The target is a YdhG-like domain-containing protein from Bacteroidota, with the sequence MKKPADTNIYIASFPDDIRIMLEELRHTIIQAAPHATEIISYGMPAYKQHGVLVYFAAQSKHIGFYPGAKAIEVFANELTPYDTSKGTIRFCIDAPLPLELVTRITQFRVKDDQALFELKKAKKSKK

The starting design is a 79-residue minibinder with the sequence MSKKEMFYRVLKKSYDESPDFVKPVFKYFKVKYNENIKLSDVVESLNDEKMKELAKPFLDATDDEKLKKEIEKFLKEVQ

Modelled complex:
């Protein structure tokens, strides 16, 4: 995949301290999902294999990380320190990112994305 | 059910699932929103084209199969 200038441009639009955090998150996701394509989707960095694995976006006081509802259910016990919605985790900009947890969540999404692809492929073969 | 009623259900569910995804999408499509504005008022301000534009990212992002089907049904209705 060609490297989209848009993720670089996206991150460069933020102050230095936020930019460092976004680069940490970006690199952690890339390492956890080495076969994913980095895209800009609806103005946000996104990482895609068969489907989109995760998005992230900087907000005024937090970075939003969207791994989807299934991932949040699976990791619920480890997410108690964080403000979450059904499908989104908020990382405060004034605290370090839990990069090891981001790794495991992203690896889960890779596995789940592949499982869904295999299920759809099996349904298509039967029909 | 009206197109705006269908879209409100889609928007509300998408927002409750992932407000930190939906808010940047509003910004990307230049939809005026802050947390003092009701989502129902947002929907009332939208034409069919804008509702269609917003529904596509919601469809792309959700891993809830029921919500995916609801969004797909809405997109067929707004064509």
């Amino acid at each position: 995949m060609k490297k989209p200038a848009d993720t670089n441009i996206y991150i460069a639009s933020f102050p230095d301290d936020i930019r460092i955090m976004l680069e940490e998150l970006r690199h952690t996701i890339i390492q956890a999902a080495p076969h994913a394509t980095e895209i800009i989707s609806y103005g946000m960095p996104a990482y895609k294999q068969h489907g989109v694995l995760v998005y992230f976006a900087a907000q005024s006081k937090h970075i939003g990380f969207y791994p989807g509802a299934k991932a949040i259910e699976v990791f619920a016990n480890e997410l108690t320190p964080y403000d979450t919605s059904k499908g989104t985790i908020r990382f405060c900009i004034d605290a370090p990112l839990p990069l090891e947890l981001v790794t495991r969540i992203t690896q889960f999404r890779v596995k789940d994305d592949q499982a869904l692809f295999e299920l759809k492929k099996a349904k298509k073969s039967k029909k | 059910m009206s197109k705006k009623e269908m879209f409100y259900r889609v928007l509300k569910k998408s927002y409750d699932e992932s407000p930190d995804f939906v808010k940047p999408v509003f910004k990307y499509f230049k939809v005026k929103y802050n947390e003092n504005i009701k989502l129902s008022d947002v929907v009332e301000s939208l034409n069919d084209e804008k509702m269609k534009e917003l529904a596509k990212p919601f469809l792309d992002a959700t891993d809830d199969e029921k919500l995916k089907k609801e969004i797909e049904k809405f997109l067929k209705e707004v064509q």

The site on the target includes strands bearing Met44, Tyr55, His62, Tyr66 and Arg90. Around them lie a loop carrying Tyr42 and Gly43, a loop running from Ser85 to Thr88, and helical residues Ala69 and Lys70. All structures and outcomes here are computed, and none has been checked by experiment. Each mutant is made from the current lead, initially the starting design, and compared with it.

Should the binder's phenylalanine 21 be changed to isoleucine, the target is predicted to be held more weakly. Phe21, in the second helix, rests against the target's Met44, Tyr55 and Tyr66, whereas the mutant cannot be placed with confidence. A flat aromatic ring probably covers this patch better than a shorter, branched side chain. Phe21 stays.

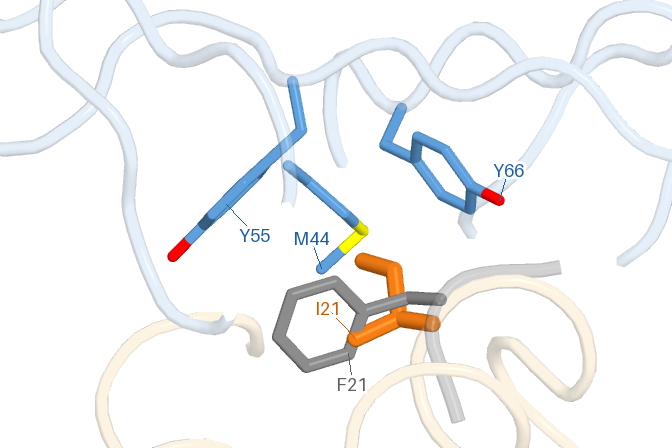
Phenylalanine 21 to isoleucine beside target Met44, Tyr55 and Tyr66, with the old side chain gray, the new one orange and target residues blue. Dashes in these pictures mark polar contacts in a single prediction; only those that persist from model to model count as bonds in the text.

For phenylalanine 29 to histidine, the predicted effect on binding is about neutral. Phe29, also in the second helix, lies against the target's Tyr42, which the more polar histidine only grazes. This contact seems to contribute little, and the current lead is unchanged.

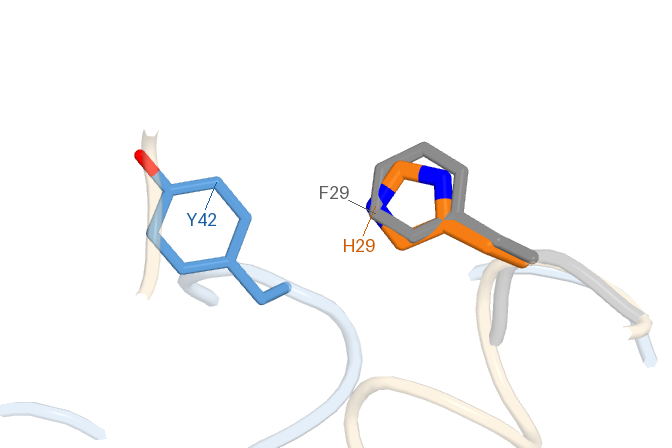
Phenylalanine 29 to histidine beside target Tyr42.

The model suggests that serine 18 to aspartate, proline 24 to asparagine and proline 57 to alanine together leave affinity higher than before. In a binder loop, Ser18 only skims the target, while Asp18 meets its Gly87 and hydrogen-bonds to its Thr88. Asn24 preserves proline's contact with target Met44 and adds hydrogen bonds to Gln59 and Tyr66. Ala57, in the fourth helix, touches target Tyr42 as proline does.

The new hydrogen bonds may outweigh a few contacts lost at binder Glu17 and Asp20, but this mutant cannot apportion credit among its edits. All three enter the current lead.

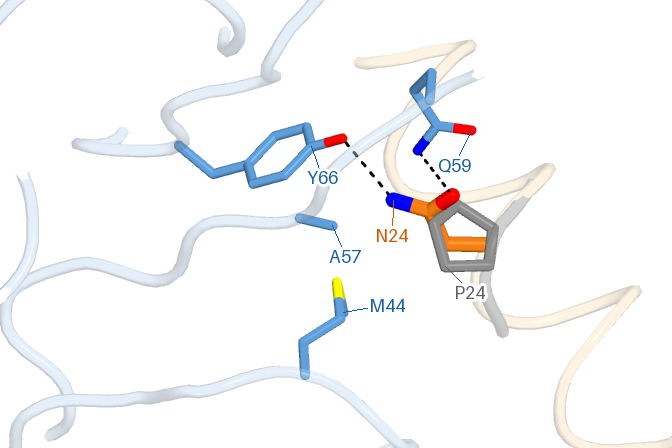
Proline 24 to asparagine among target Met44, Ala57, Gln59 and Tyr66.

The binder bearing tyrosine 28 to methionine is expected to stick far less well than the current lead. From the second helix, Tyr28 lies against the target's Lys3, Tyr42 and Gly43. Methionine reaches the first two but misses Gly43. Glycine leaves the backbone exposed, and a broad ring plausibly covers it better than a flexible chain. Tyr28 is retained.

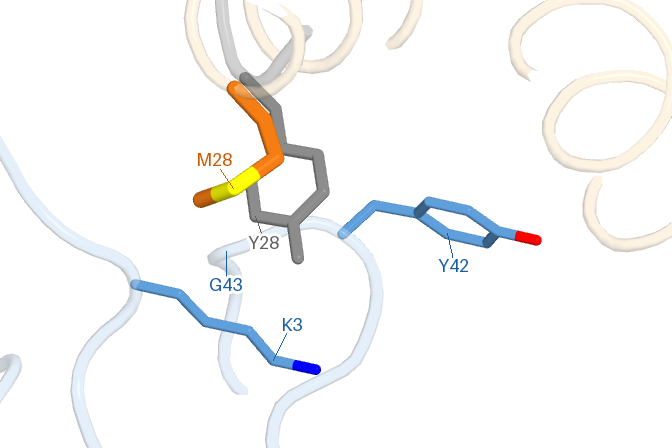
Tyrosine 28 to methionine near target Lys3, Tyr42 and Gly43.

Leucine 67 to aspartate seems, in the prediction, to help binding. Leu67, in the fifth helix, has no lasting contact with the target, while Asp67 just reaches its Lys86, where a negative charge is plausibly welcome. Binder Glu17 also regains a backbone hydrogen bond to target Ser85, and Asp18 bonds to the backbone of Gly87 and Thr88, although Asp20 loses touch with Thr88. This mutant becomes the current lead.

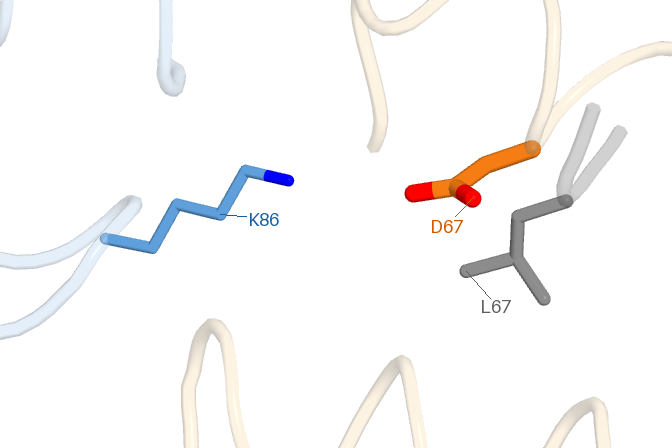
Leucine 67 to aspartate near target Lys86.

Phenylalanine 21 to methionine, alanine 57 to glutamate and aspartate 60 to glutamate together greatly weaken predicted binding. In the current lead, Phe21 covers the target's Met44, Tyr55 and Tyr66, while Ala57 and Asp60 meet its Tyr42, the latter with a hydrogen bond. The mutant has no reliable modelled arrangement, so new contacts cannot be read, nor can one edit be blamed. None is kept.

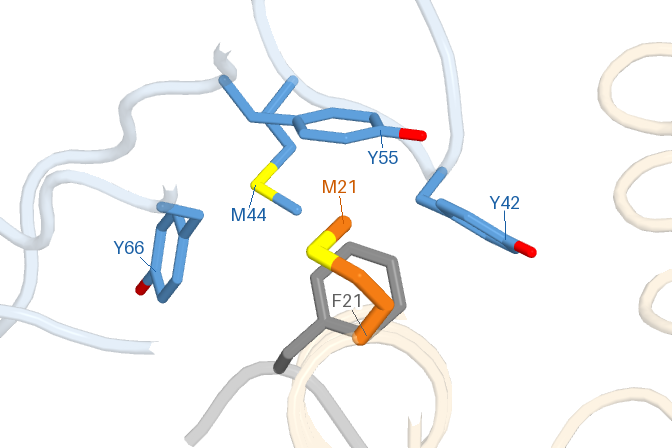
Phenylalanine 21 to methionine, with target Tyr42, Met44, Tyr55 and Tyr66.

Should tyrosine 28 to asparagine be adopted, the target is expected to be held more weakly. Asn28 trades the ring's packing for a hydrogen bond to the backbone of target Tyr42. The binder shifts, with Asp16 and Asp20 making new contacts to the target's Lys86 and Ser85 as Glu17 loses its own. As with methionine, the likely cost is the missing ring, so Tyr28 remains.

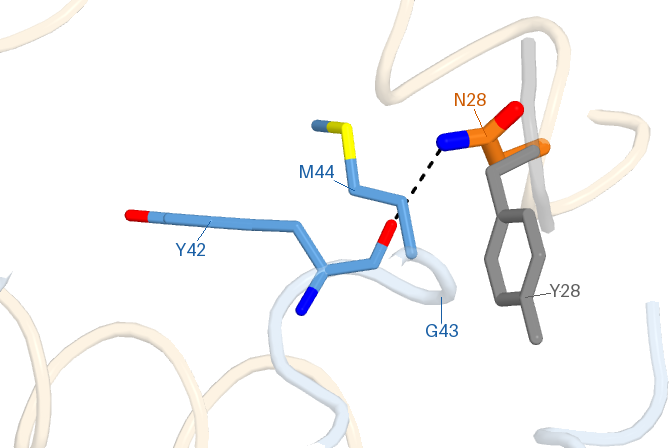
Tyrosine 28 to asparagine near target Tyr42, Gly43 and Met44, with the old binder superimposed on the new pose.

For glutamate 17 to glutamine, phenylalanine 21 to isoleucine and alanine 57 to valine, the combined predicted effect is strongly unfavorable. Gln17, in the first helix, still touches target Lys86 but keeps only the Gly87 bond of three backbone hydrogen bonds. Ile21 reaches target Met44 and Tyr66 but not Tyr55, and Val57 still meets Tyr42. Target Tyr66 also switches its hydrogen bond from binder Asn24 to Asp20. Ile21 is unfavorable alone, but its share here is unknown. The set is discarded.

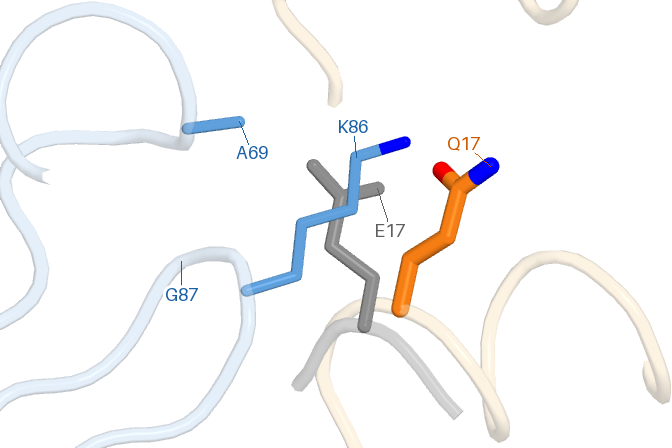
Glutamate 17 to glutamine, with target Ala69, Lys86 and Gly87.

The model suggests that alanine 57 to phenylalanine leaves affinity far lower than before. Both side chains touch the target's Tyr42, but the mutant loses contacts elsewhere, including binder Asp20 with target Tyr66 and binder Asp63 with target Lys70. The ring may be too bulky to let the fourth helix settle. Ala57 stays.

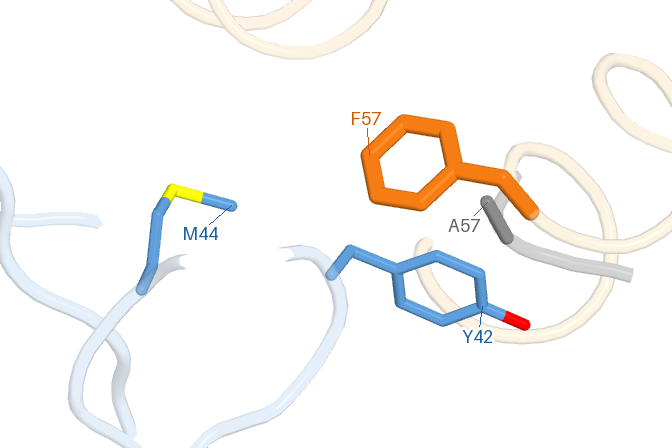
Alanine 57 to phenylalanine near target Tyr42 and Met44.

The binder bearing glutamate 17 to methionine, phenylalanine 29 to tyrosine and lysine 30 to histidine is predicted to stick less well than the current lead. Met17 retains glutamate's contacts with target Ser85, Lys86 and Gly87, and Tyr29 still lies on Tyr42. Loop position 30 has no stable contact either way, and binder Asp63 no longer rests on target Lys70. Losing an acid near Lys86 might matter, but the contacts offer no clear explanation. These edits are dropped.

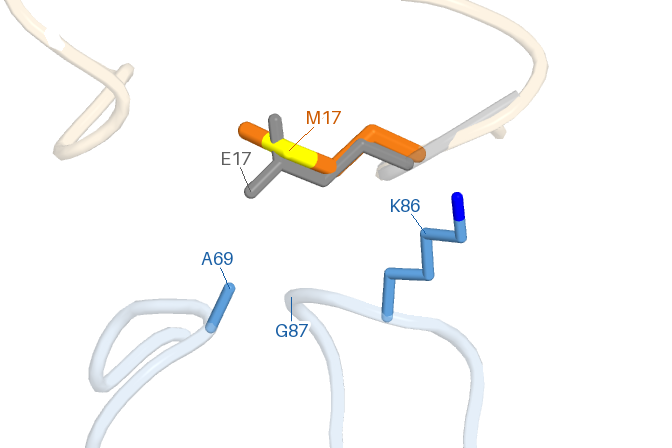
Glutamate 17 to methionine, with target Ala69, Lys86 and Gly87.

Aspartate 63 to glycine seems, by computation, to hurt binding. From a binder loop, Asp63 touches the target's Gly68 and Lys70 and hydrogen-bonds to the backbone of Ala69 and Lys70. Glycine maintains none of this. Aspartate is well suited to accepting bonds from backbone amides at the start of a helix, which apparently outweighs the nearby like charge of target Asp112. Asp63 is retained.

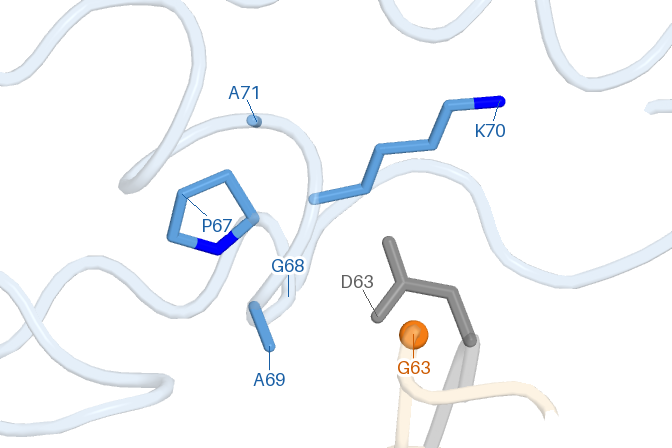
Aspartate 63 to glycine beside target Pro67, Gly68, Ala69, Lys70 and Ala71.

Lysine 27 to methionine leaves predicted binding much as it is. Lys27, in the second helix, has no persistent target contact, and methionine merely brushes the target's Met1. The position appears peripheral, and the current lead stands.

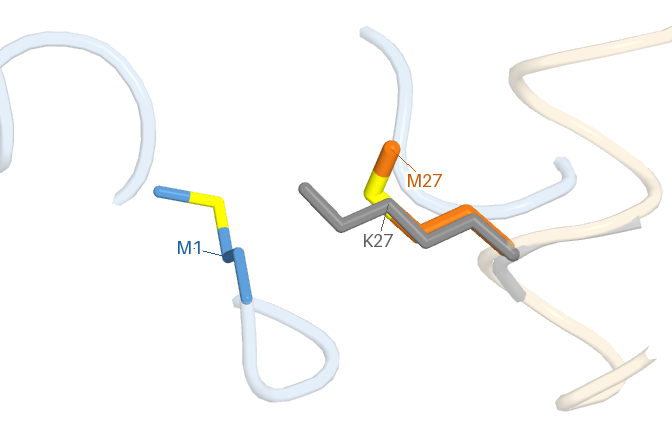
Lysine 27 to methionine near target Met1.

Should alanine 57 to leucine be adopted, the target is predicted to be held far more weakly. Leucine touches the target's Tyr42 just as alanine does, so the contacts do not account for the drop. Together with phenylalanine, it suggests that space here is limited. The edit is set aside.

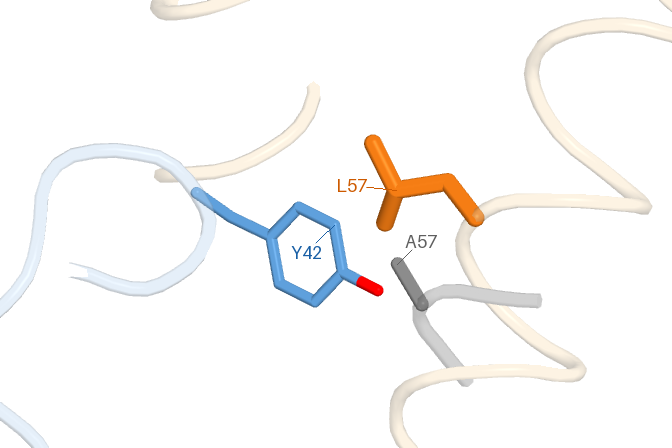
Alanine 57 to leucine beside target Tyr42.

For alanine 57 to proline, the predicted effect is strongly unfavorable. This restores the starting residue and isolates alanine's advantage in the current lead. Contact with target Tyr42 persists, so the cause is uncertain, though proline's ring adds bulk and constrains the helical backbone. Ala57 remains.

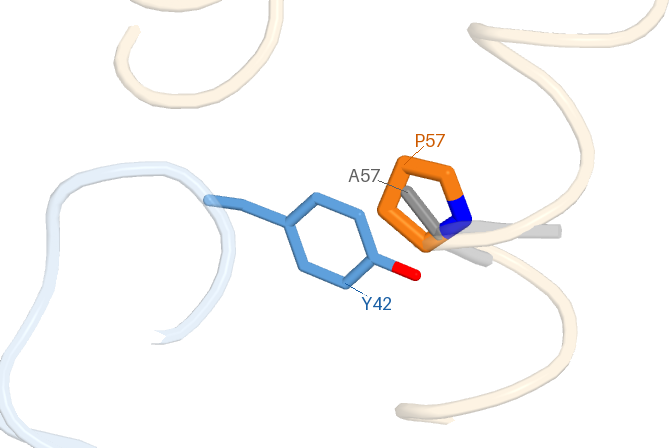
Alanine 57 to proline beside target Tyr42.

The model suggests that alanine 61 to tyrosine leaves affinity higher than before. Ala61, one turn along the helix from Ala57, scarcely reaches the target's Tyr55. Tyr61 lies against target Tyr55, Tyr66 and Gly87, and hydrogen-bonds to Thr88 and the Gly87 backbone. It appears to fill vacant space with a ring while finding partners for its hydroxyl. Binder Asp18 and Asp64 also gain packing on target Lys86, while Asp63 loses it on Lys70. This mutant becomes the current lead.

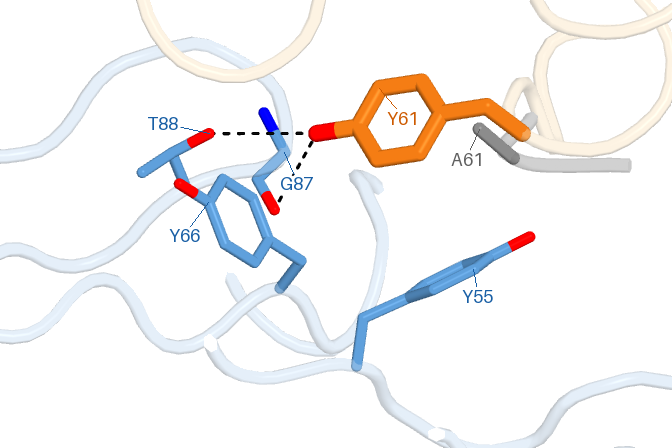
Alanine 61 to tyrosine among target Tyr55, Tyr66, Gly87 and Thr88.

Alanine 57 to glutamate greatly weakens predicted binding. Alanine's contact with target Tyr42 gives way to a complex that cannot be modelled confidently. A longer, charged side chain probably suits this close approach poorly, and Ala57 is kept.

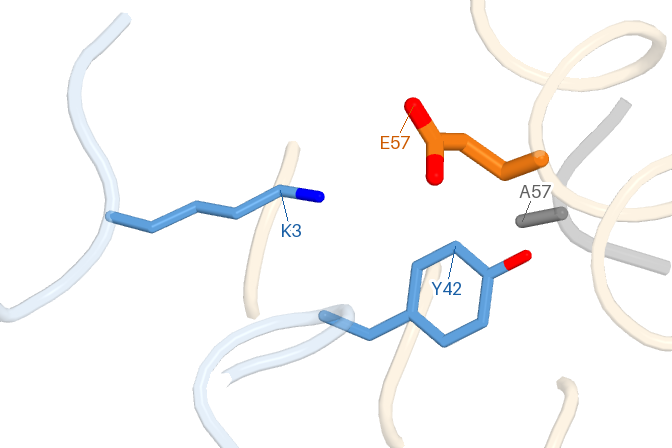
Alanine 57 to glutamate near target Lys3 and Tyr42.

The best design overall carries Asp18, Asn24, Ala57, Tyr61 and Asp67. Its interface is modelled with confidence, and it is predicted to bind far better than the starting design. Its sequence is MSKKEMFYRVLKKSYDEDPDFVKNVFKYFKVKYNENIKLSDVVESLNDEKMKELAKAFLDYTDDEKDKKEIEKFLKEVQ

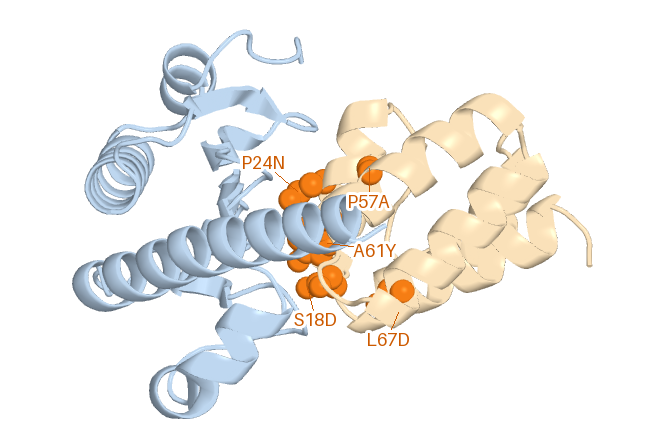
The final complex, with the target pale blue, the binder pale orange and side chains that differ from the start as orange spheres.

Against this target, the predictions favor aromatic rings at three binder positions: Phe21 on the target's Met44, Tyr55 and Tyr66, Tyr28 across its Tyr42 and Gly43, and Tyr61 between its strand tyrosines and the loop at Gly87. Position 57, against target Tyr42, does best with alanine, since every larger residue tried there alone fares far worse.

Around this core, the predictions favor polar side chains with defined partners. Binder Asp63 bonds to the backbone of target Ala69 and Lys70, and Asp67 joins Glu17 and Asp64 in salt bridges with target Lys86. Binder Asp18 and Asn24 add hydrogen bonds, though neither is tested alone, while positions 27 and 29 each tolerate a substitution. The changes to avoid are removing the ring at 21 or 28, stripping the side chain from 63, and placing bulk, charge or proline at 57.